User: The target is a BadF/BadG/BcrA/BcrD ATPase family protein from Gammaproteobacteria.

Target sequence: AYGACLGAHLGEEGAIMIAGTGSCGILLKGGKQYVVGGREFPISDQGSGAVMGLRLIQQVLLAQDGIRPHTPLCDVVMNHFNHDIDSIVAWSKTALPRDYGQFSPQIFSHAYCGDPLAIELLKQTAADIEMFLIALHRK

Starting minibinder: MLRDFVERRLLVFSAKPSEDFESALEDEDGNPDVEVEVDEDGNVLILYFVRNEDGTVDFQIIIILR

Here is the predicted structure of the unmutated complex.
Amino acid sequence: AYGACLGAHLGEEGAIMIAGTGSCGILLKGGKQYVVGGREFPISDQGSGAVMGLRLIQQVLLAQDGIRPHTPLCDVVMNHFNHDIDSIVAWSKTALPRDYGQFSPQIFSHAYCGDPLAIELLKQTAADIEMFLIALHRK
Amino acid sequence: MLRDFVERRLLVFSAKPSEDFESALEDEDGNPDVEVEVDEDGNVLILYFVRNEDGTVDFQIIIILR
Repeated sequence: AYGACLGAHLGEEGAIMIAGTGSCGILLKGGKQYVVGGREFPISDQGSGAVMGLRLIQQVLLAQDGIRPHTPLCDVVMNHFNHDIDSIVAWSKTALPRDYGQFSPQIFSHAYCGDPLAIELLKQTAADIEMFLIALHRK
Repeated sequence: MLRDFVERRLLVFSAKPSEDFESALEDEDGNPDVEVEVDEDGNVLILYFVRNEDGTVDFQIIIILR
């Protein structure tokens, strides 16, 4: 599904990578189409807001267990769920990719203000996007 | 290779520090407030926030490789 959305822009040869709620990359080369990623959250779509949000939830739960440091970004998540871990677990059983991606603006704004968890999440997201770009470049 | 380009843009892509985050989604004309950068090799990165039909906000990044 995600790969079809990318193709119209290229026209000829070229490569494009899109990351939003999901992610997908496409290369048109030598009359062939090469697609990377885009196989659905949660097993694919690295570099997307959905995967970044999933990582945020995981890190928040680790912070609640005392394994990772607590940061102001963790408070955003815990406030959203009324400080109830069981609510997070229940929500996760039916949550859609966009439900995970909804935390993206808070991740960016907290990273702008120096939140170390937010910065780590954005760096990982950049690394994920890069791996797809490298794969496209190699085709 | 492209990691520094993408990482830098993600890290410096600012959501304006304001009480009303939604007001930072659009420019003065009501269009999405889009960040565009071109690196030294001609690769284009486009980054902005988008509002979904359900009211949630997400980011969108589009990278066009030269």

Model: All structures and binding effects here are inferred by computation, not observed in experiments.

User: The first step is M1N in the binder, whose M1 only grazes the target's E130. What happens?

Model: The mutation is computed to be neutral, so the starting design remains the incumbent. N1 finds no lasting partner, and this terminal position probably contributes little either way.

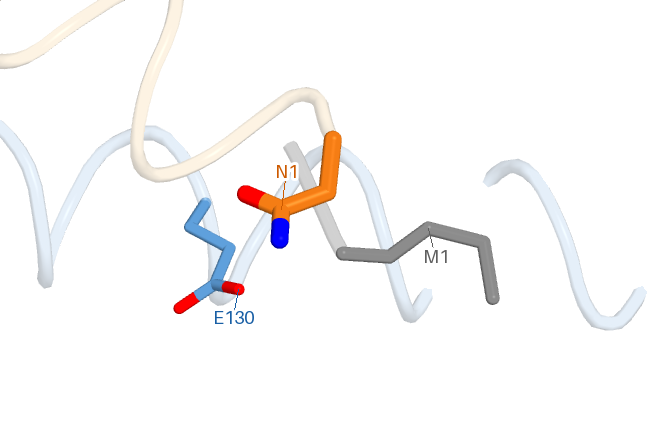
M1N near E130, with the old side chain gray, the new one orange and target residues blue. Here and below, any dashes link polar atoms that lie close in one sampled model; the discussion ignores those that don't recur across predictions.

User: What about L11Y? In the binder's first helix, L11 rests against the target's I119, L122 and K123.

Model: This variant is expected to be a weaker binder and is dropped. Y11 keeps only I119, and the binder's neighboring L10 loses the target's T125. A rigid ring probably fits this patch less well than branched leucine.

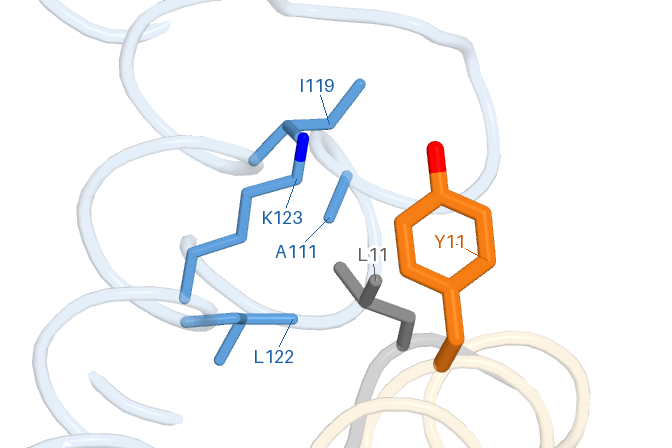
L11Y with the target's A111, I119, L122 and K123.

User: D58, in the binder's third strand, hydrogen-bonds to the target's T21 and S104 and touches G101. How does D58Y fare?

Model: It is computed to be strongly unfavorable and is discarded. The variant cannot be placed reliably on the target. Tyrosine likely crowds a tight polar site and cannot reproduce the carboxylate's hydrogen bonds.

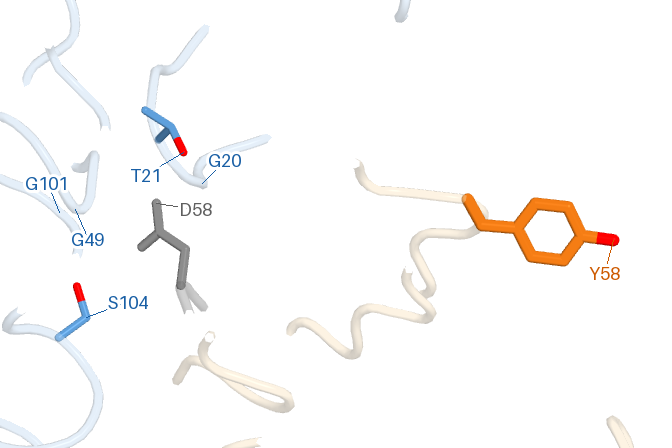
D58Y superimposed on the earlier pose, with the target's G20, T21, G49, G101 and S104.

User: And P17D, at a loop proline that brushes the target's Y112?

Model: Predicted binding is essentially unchanged, and the incumbent stays. D17 makes no steady target contact, suggesting a peripheral position.

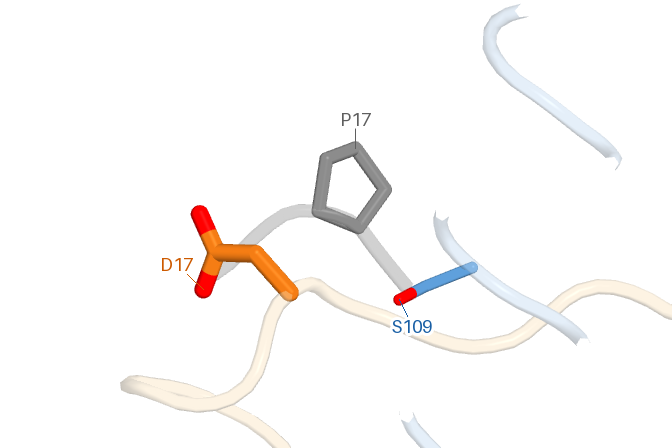
P17D near the target's S109, with the old binder superimposed on the new pose.

User: V57 in the third strand leans on the target's P105. What does V57I do?

Model: It is computed to be neutral and is not adopted. I57 touches the same proline, so the extra carbon apparently adds nothing useful.

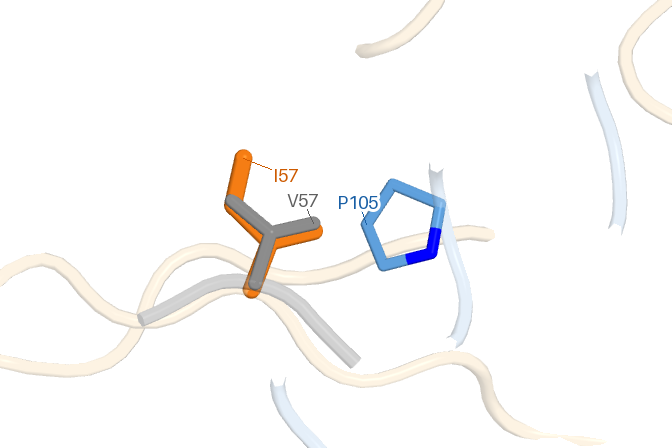
V57I beside the target's P105.

User: Next, F13M and I63F come together. The binder's loop residue F13 touches the target's F108, while I63 pairs its backbone with the target's M17 and contacts L133.

Model: The double mutant is expected to be a weaker binder and is set aside. Its position on the target is uncertain. Losing a ring at 13 or adding bulk at 63 could be responsible, but this step cannot separate them.

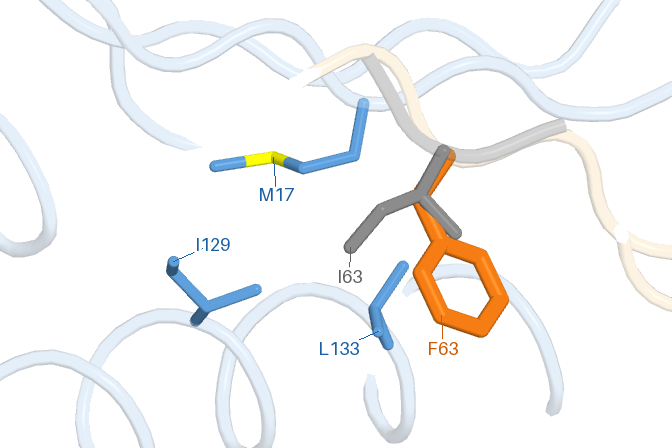
I63F with the target's M17, I129 and L133.

User: What about S14N, where the loop serine lies against the target's Y112?

Model: S14N is computed to be favorable and becomes the incumbent. N14 still touches Y112. Elsewhere, the binder's R3 gains the target's A126 and A127, while its F59 loses S104. The contacts give no clear explanation, though asparagine may suit the loop's shape.

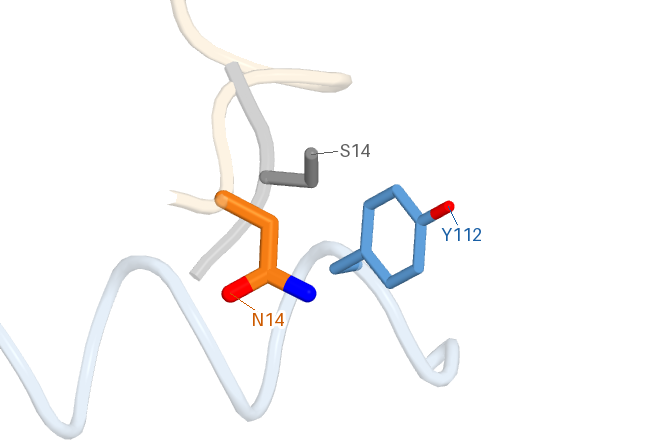
S14N beside the target's Y112.

User: Building on that, how does F13R do, replacing the ring that meets the target's F108?

Model: A weaker binder is expected, so F13 stays. R13 has no stable partner. The binder's A15 and P17 gain contact with the target's Y112, but its F49 loses P105 and its F59 loses M52. A charged chain is probably a poor substitute against a nonpolar ring.

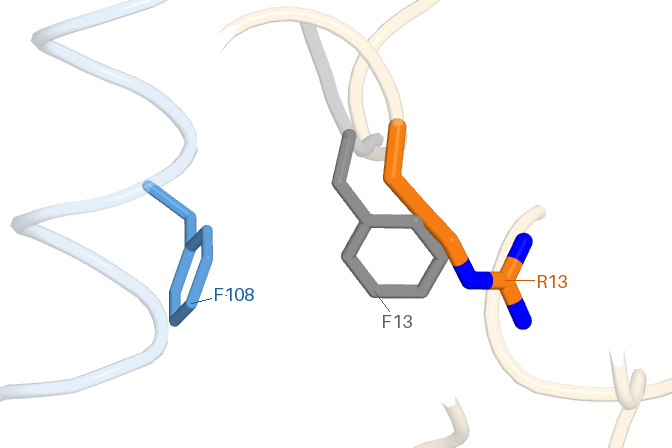
F13R near the target's F108.

User: And F13Y, which adds a hydroxyl to that same ring?

Model: It is computed to be unfavorable and is not kept. Y13 still reaches the target's F108, so lost contact there is not the explanation. The hydroxyl may be costly to bury or accommodate.

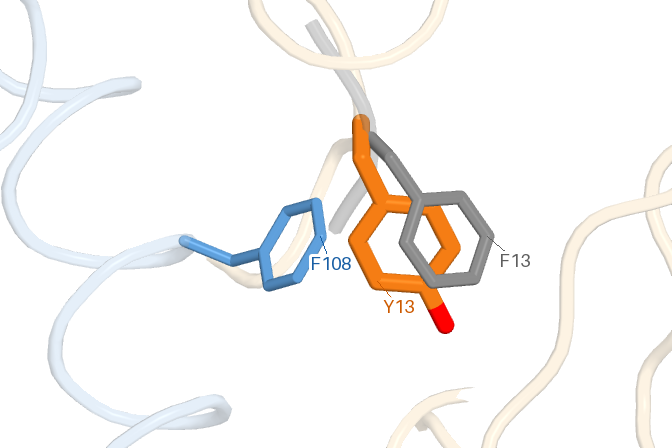
F13Y beside the target's F108.

User: In the incumbent, L11 contacts the target's I119 and L122. What comes of L11A?

Model: The variant is expected to be a much weaker binder and is rejected. A11 only skims the target's Y112 and L122, and the binder's V6 loses I129. Together with L11Y, this suggests a patch that needs filling with a side chain of leucine's size and shape.

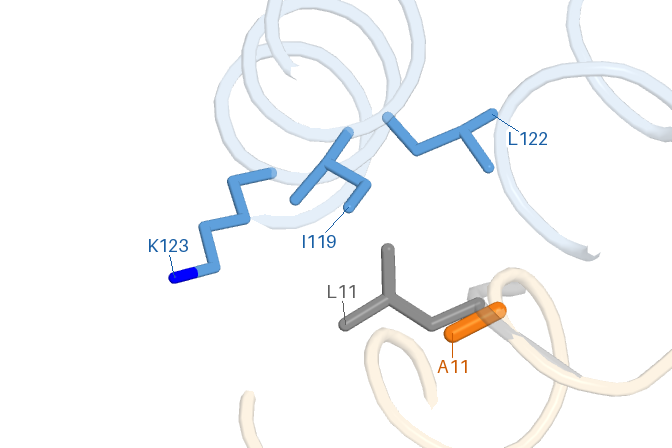
L11A with the target's I119, L122 and K123.

User: How about F13H, putting a smaller ring where phenylalanine meets the target's F108?

Model: The computed effect is unfavorable, leaving the incumbent in place. H13 preserves the F108 contact. Since arginine, tyrosine and histidine all fall short, the site seems to prefer a wholly nonpolar ring.

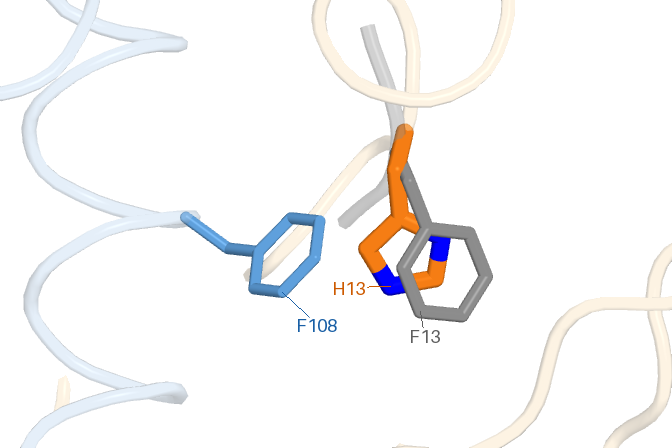
F13H beside the target's F108.

User: F59 in the third strand nestles among the target's S48, G49, M52 and F108. What does F59R give?

Model: It is computed to be highly unfavorable and goes no further. No dependable bound arrangement emerges. Arginine would likely bury an unpaired charge in a largely hydrophobic pocket.

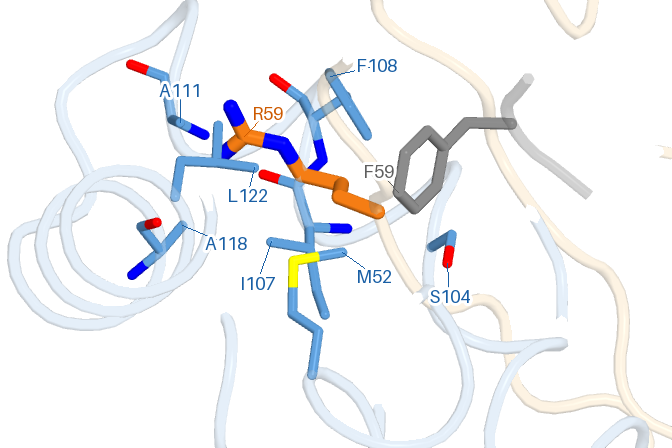
F59R superimposed on the earlier pose, with target residues including M52, S104, F108 and L122.

User: Next is F21L, in the binder's second helix. F21 touches the target's P105 in the starting design but has no steady contact in the incumbent.

Model: This variant is expected to be a stronger binder and takes over as the incumbent. L21 makes no steady target contact either, so the interface does not explain the gain. Leucine might improve the binder's own helix or internal packing.

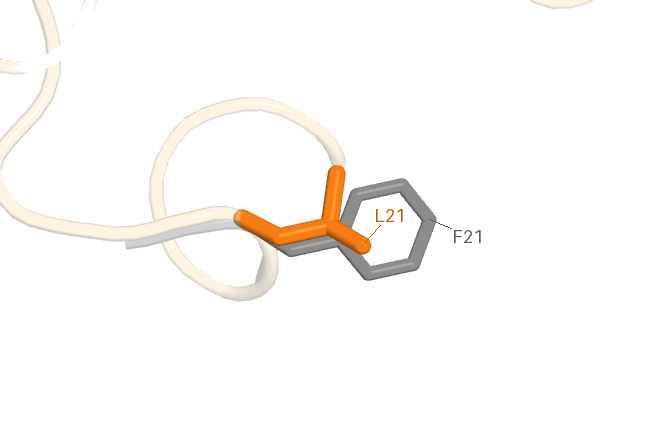
F21L, with no target residue close enough to be drawn.

User: What about V6I with I62T? V6 in the first helix touches the target's A126 and I129, and I62 in the third strand lies over its I16 and I18.

Model: Together they are computed to be favorable, and both enter the incumbent. Each new residue keeps the same partners. Isoleucine may fill the space against the target helix better, while threonine retains the beta-branching that suits strands. Neither is tested alone, so neither can take the credit.

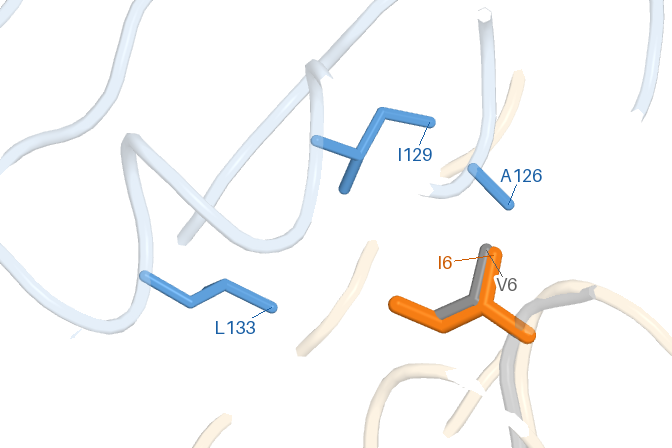
V6I with the target's A126, I129 and L133.

User: L2, at the start of the first helix, makes glancing contact with the target's L133. How does L2F fare?

Model: It is expected to bind about as well as the incumbent, which stays. F2 reaches the target's E130, L133, I134 and H137, yet these extra contacts bring no predicted benefit, perhaps because they lie at the exposed rim.

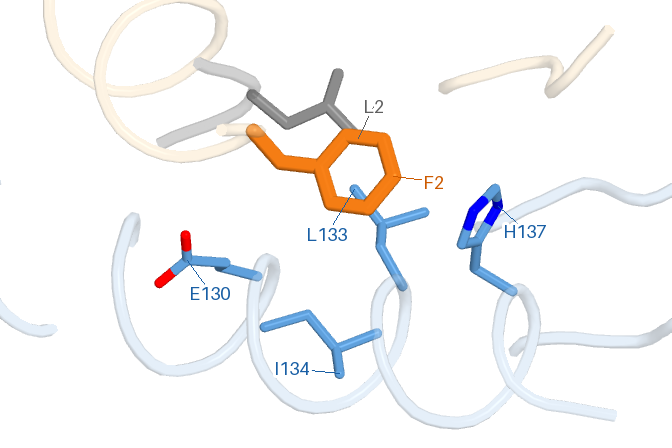
L2F with the target's E130, L133, I134 and H137.

User: And L10T? That first-helix leucine sits against the target's F108, L122 and A126.

Model: A far weaker binder is expected, and L10 is retained. The variant has no trustworthy placement on the target. Threonine is shorter, more polar and less suited to helices, so it probably leaves this hydrophobic surface poorly covered.

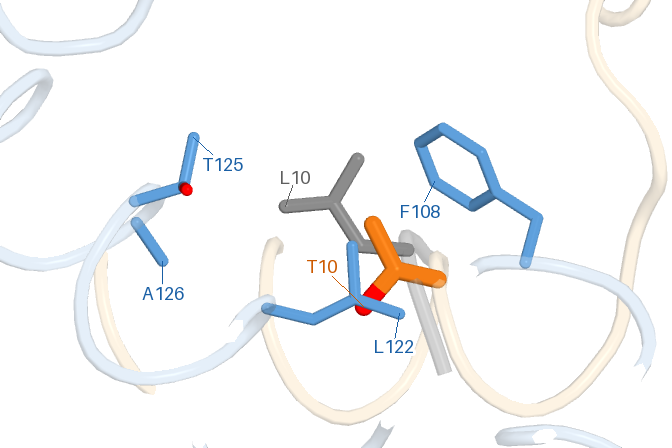
L10T with the target's F108, L122, T125 and A126.

User: Now F49H with L65M. F49 in the second strand touches the target's P105 and F108. Near the binder's end, L65 pairs its backbone with the target's A15 and contacts A15 and L133.

Model: The pair is computed to be strongly unfavorable, and neither is carried forward. How this variant would dock is unclear. Histidine brings polarity to a nonpolar patch and methionine adds flexibility, but their separate effects are unknown.

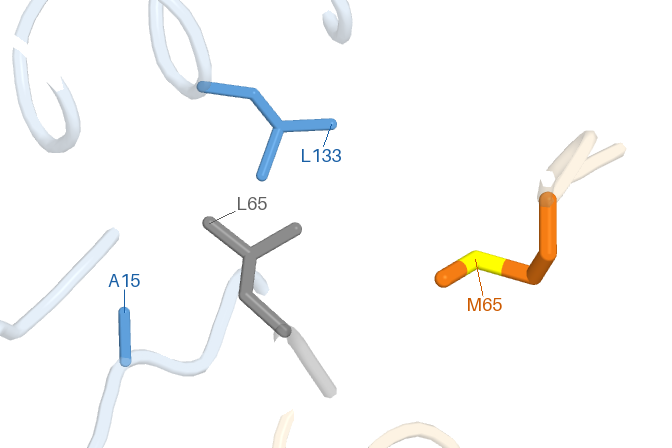
L65M superimposed on the earlier pose, with the target's A15 and L133.

User: What happens with N14A? In the current incumbent, N14 has no steady target contact.

Model: The mutation is expected to give a much weaker binder, so N14 stays. A14 touches the target's F108, but the binder's L11 loses I119, D58 loses G101 and T62 loses I16. These scattered changes suggest that the binder shifts. With asparagine ahead of both serine and alanine, its role may be to hold the loop in shape.

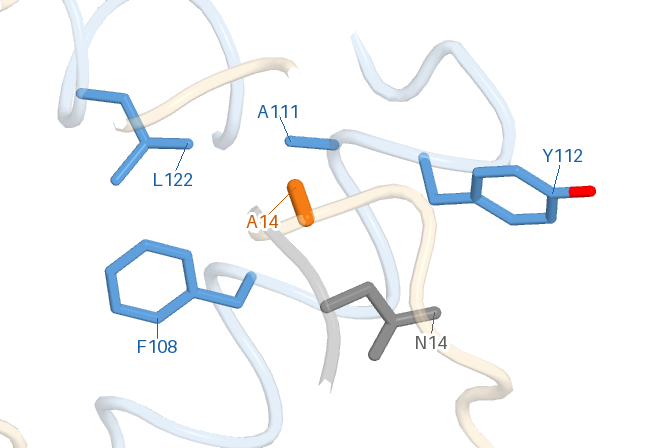
N14A with the target's F108, A111, Y112 and L122, the old binder superimposed on the new pose.

User: Which design is best overall?

Model: The incumbent carrying V6I, S14N, F21L and I62T. It is expected to be a much stronger binder than the start, and its interface is modelled with confidence.

Final sequence: MLRDFIERRLLVFNAKPSEDLESALEDEDGNPDVEVEVDEDGNVLILYFVRNEDGTVDFQITIILR

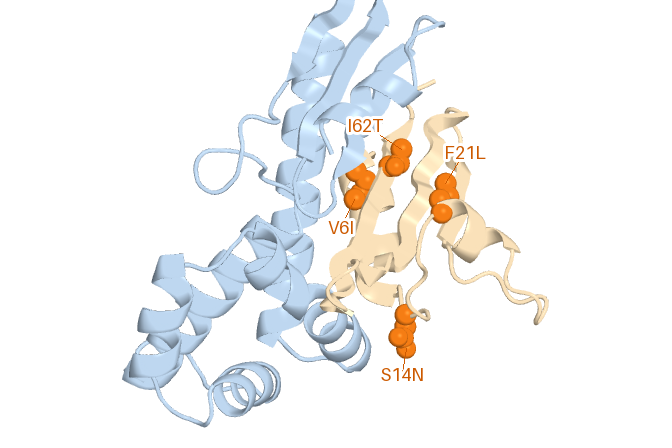
The final complex, with the target pale blue, the binder pale orange and side chains that differ from the start as orange spheres.

User: What does this target want from a binder?

Model: The predictions favor a helix and a strand covering a mostly hydrophobic surface. On the binder's helix, leucines at 10 and 11 cover the target's F108, I119, L122 and A126, with I6 against I129. Phenylalanines at 13, 49 and 59 surround the target's F108, though the evidence for F49 comes only from a double mutation.

The binder's I61, I63 and L65 pair their backbones with the target's A19, M17 and A15, and T62 fits over I16 and I18. Position 58 favors aspartate, hydrogen-bonded to the target's S104. The binder's R3 and D54 form modelled salt bridges with the target's E130 and R98, although neither is varied. Asparagine at 14 and leucine at 21 are favored without steady target contact, probably through the binder's own structure.

The predictions argue against shrinking 10 or 11, placing tyrosine at 11 or 58, adding polarity at 13 or charge at 59, and putting alanine at 14. The mutations tried at 1, 2, 17 and 57 make little predicted difference, even where they add contacts.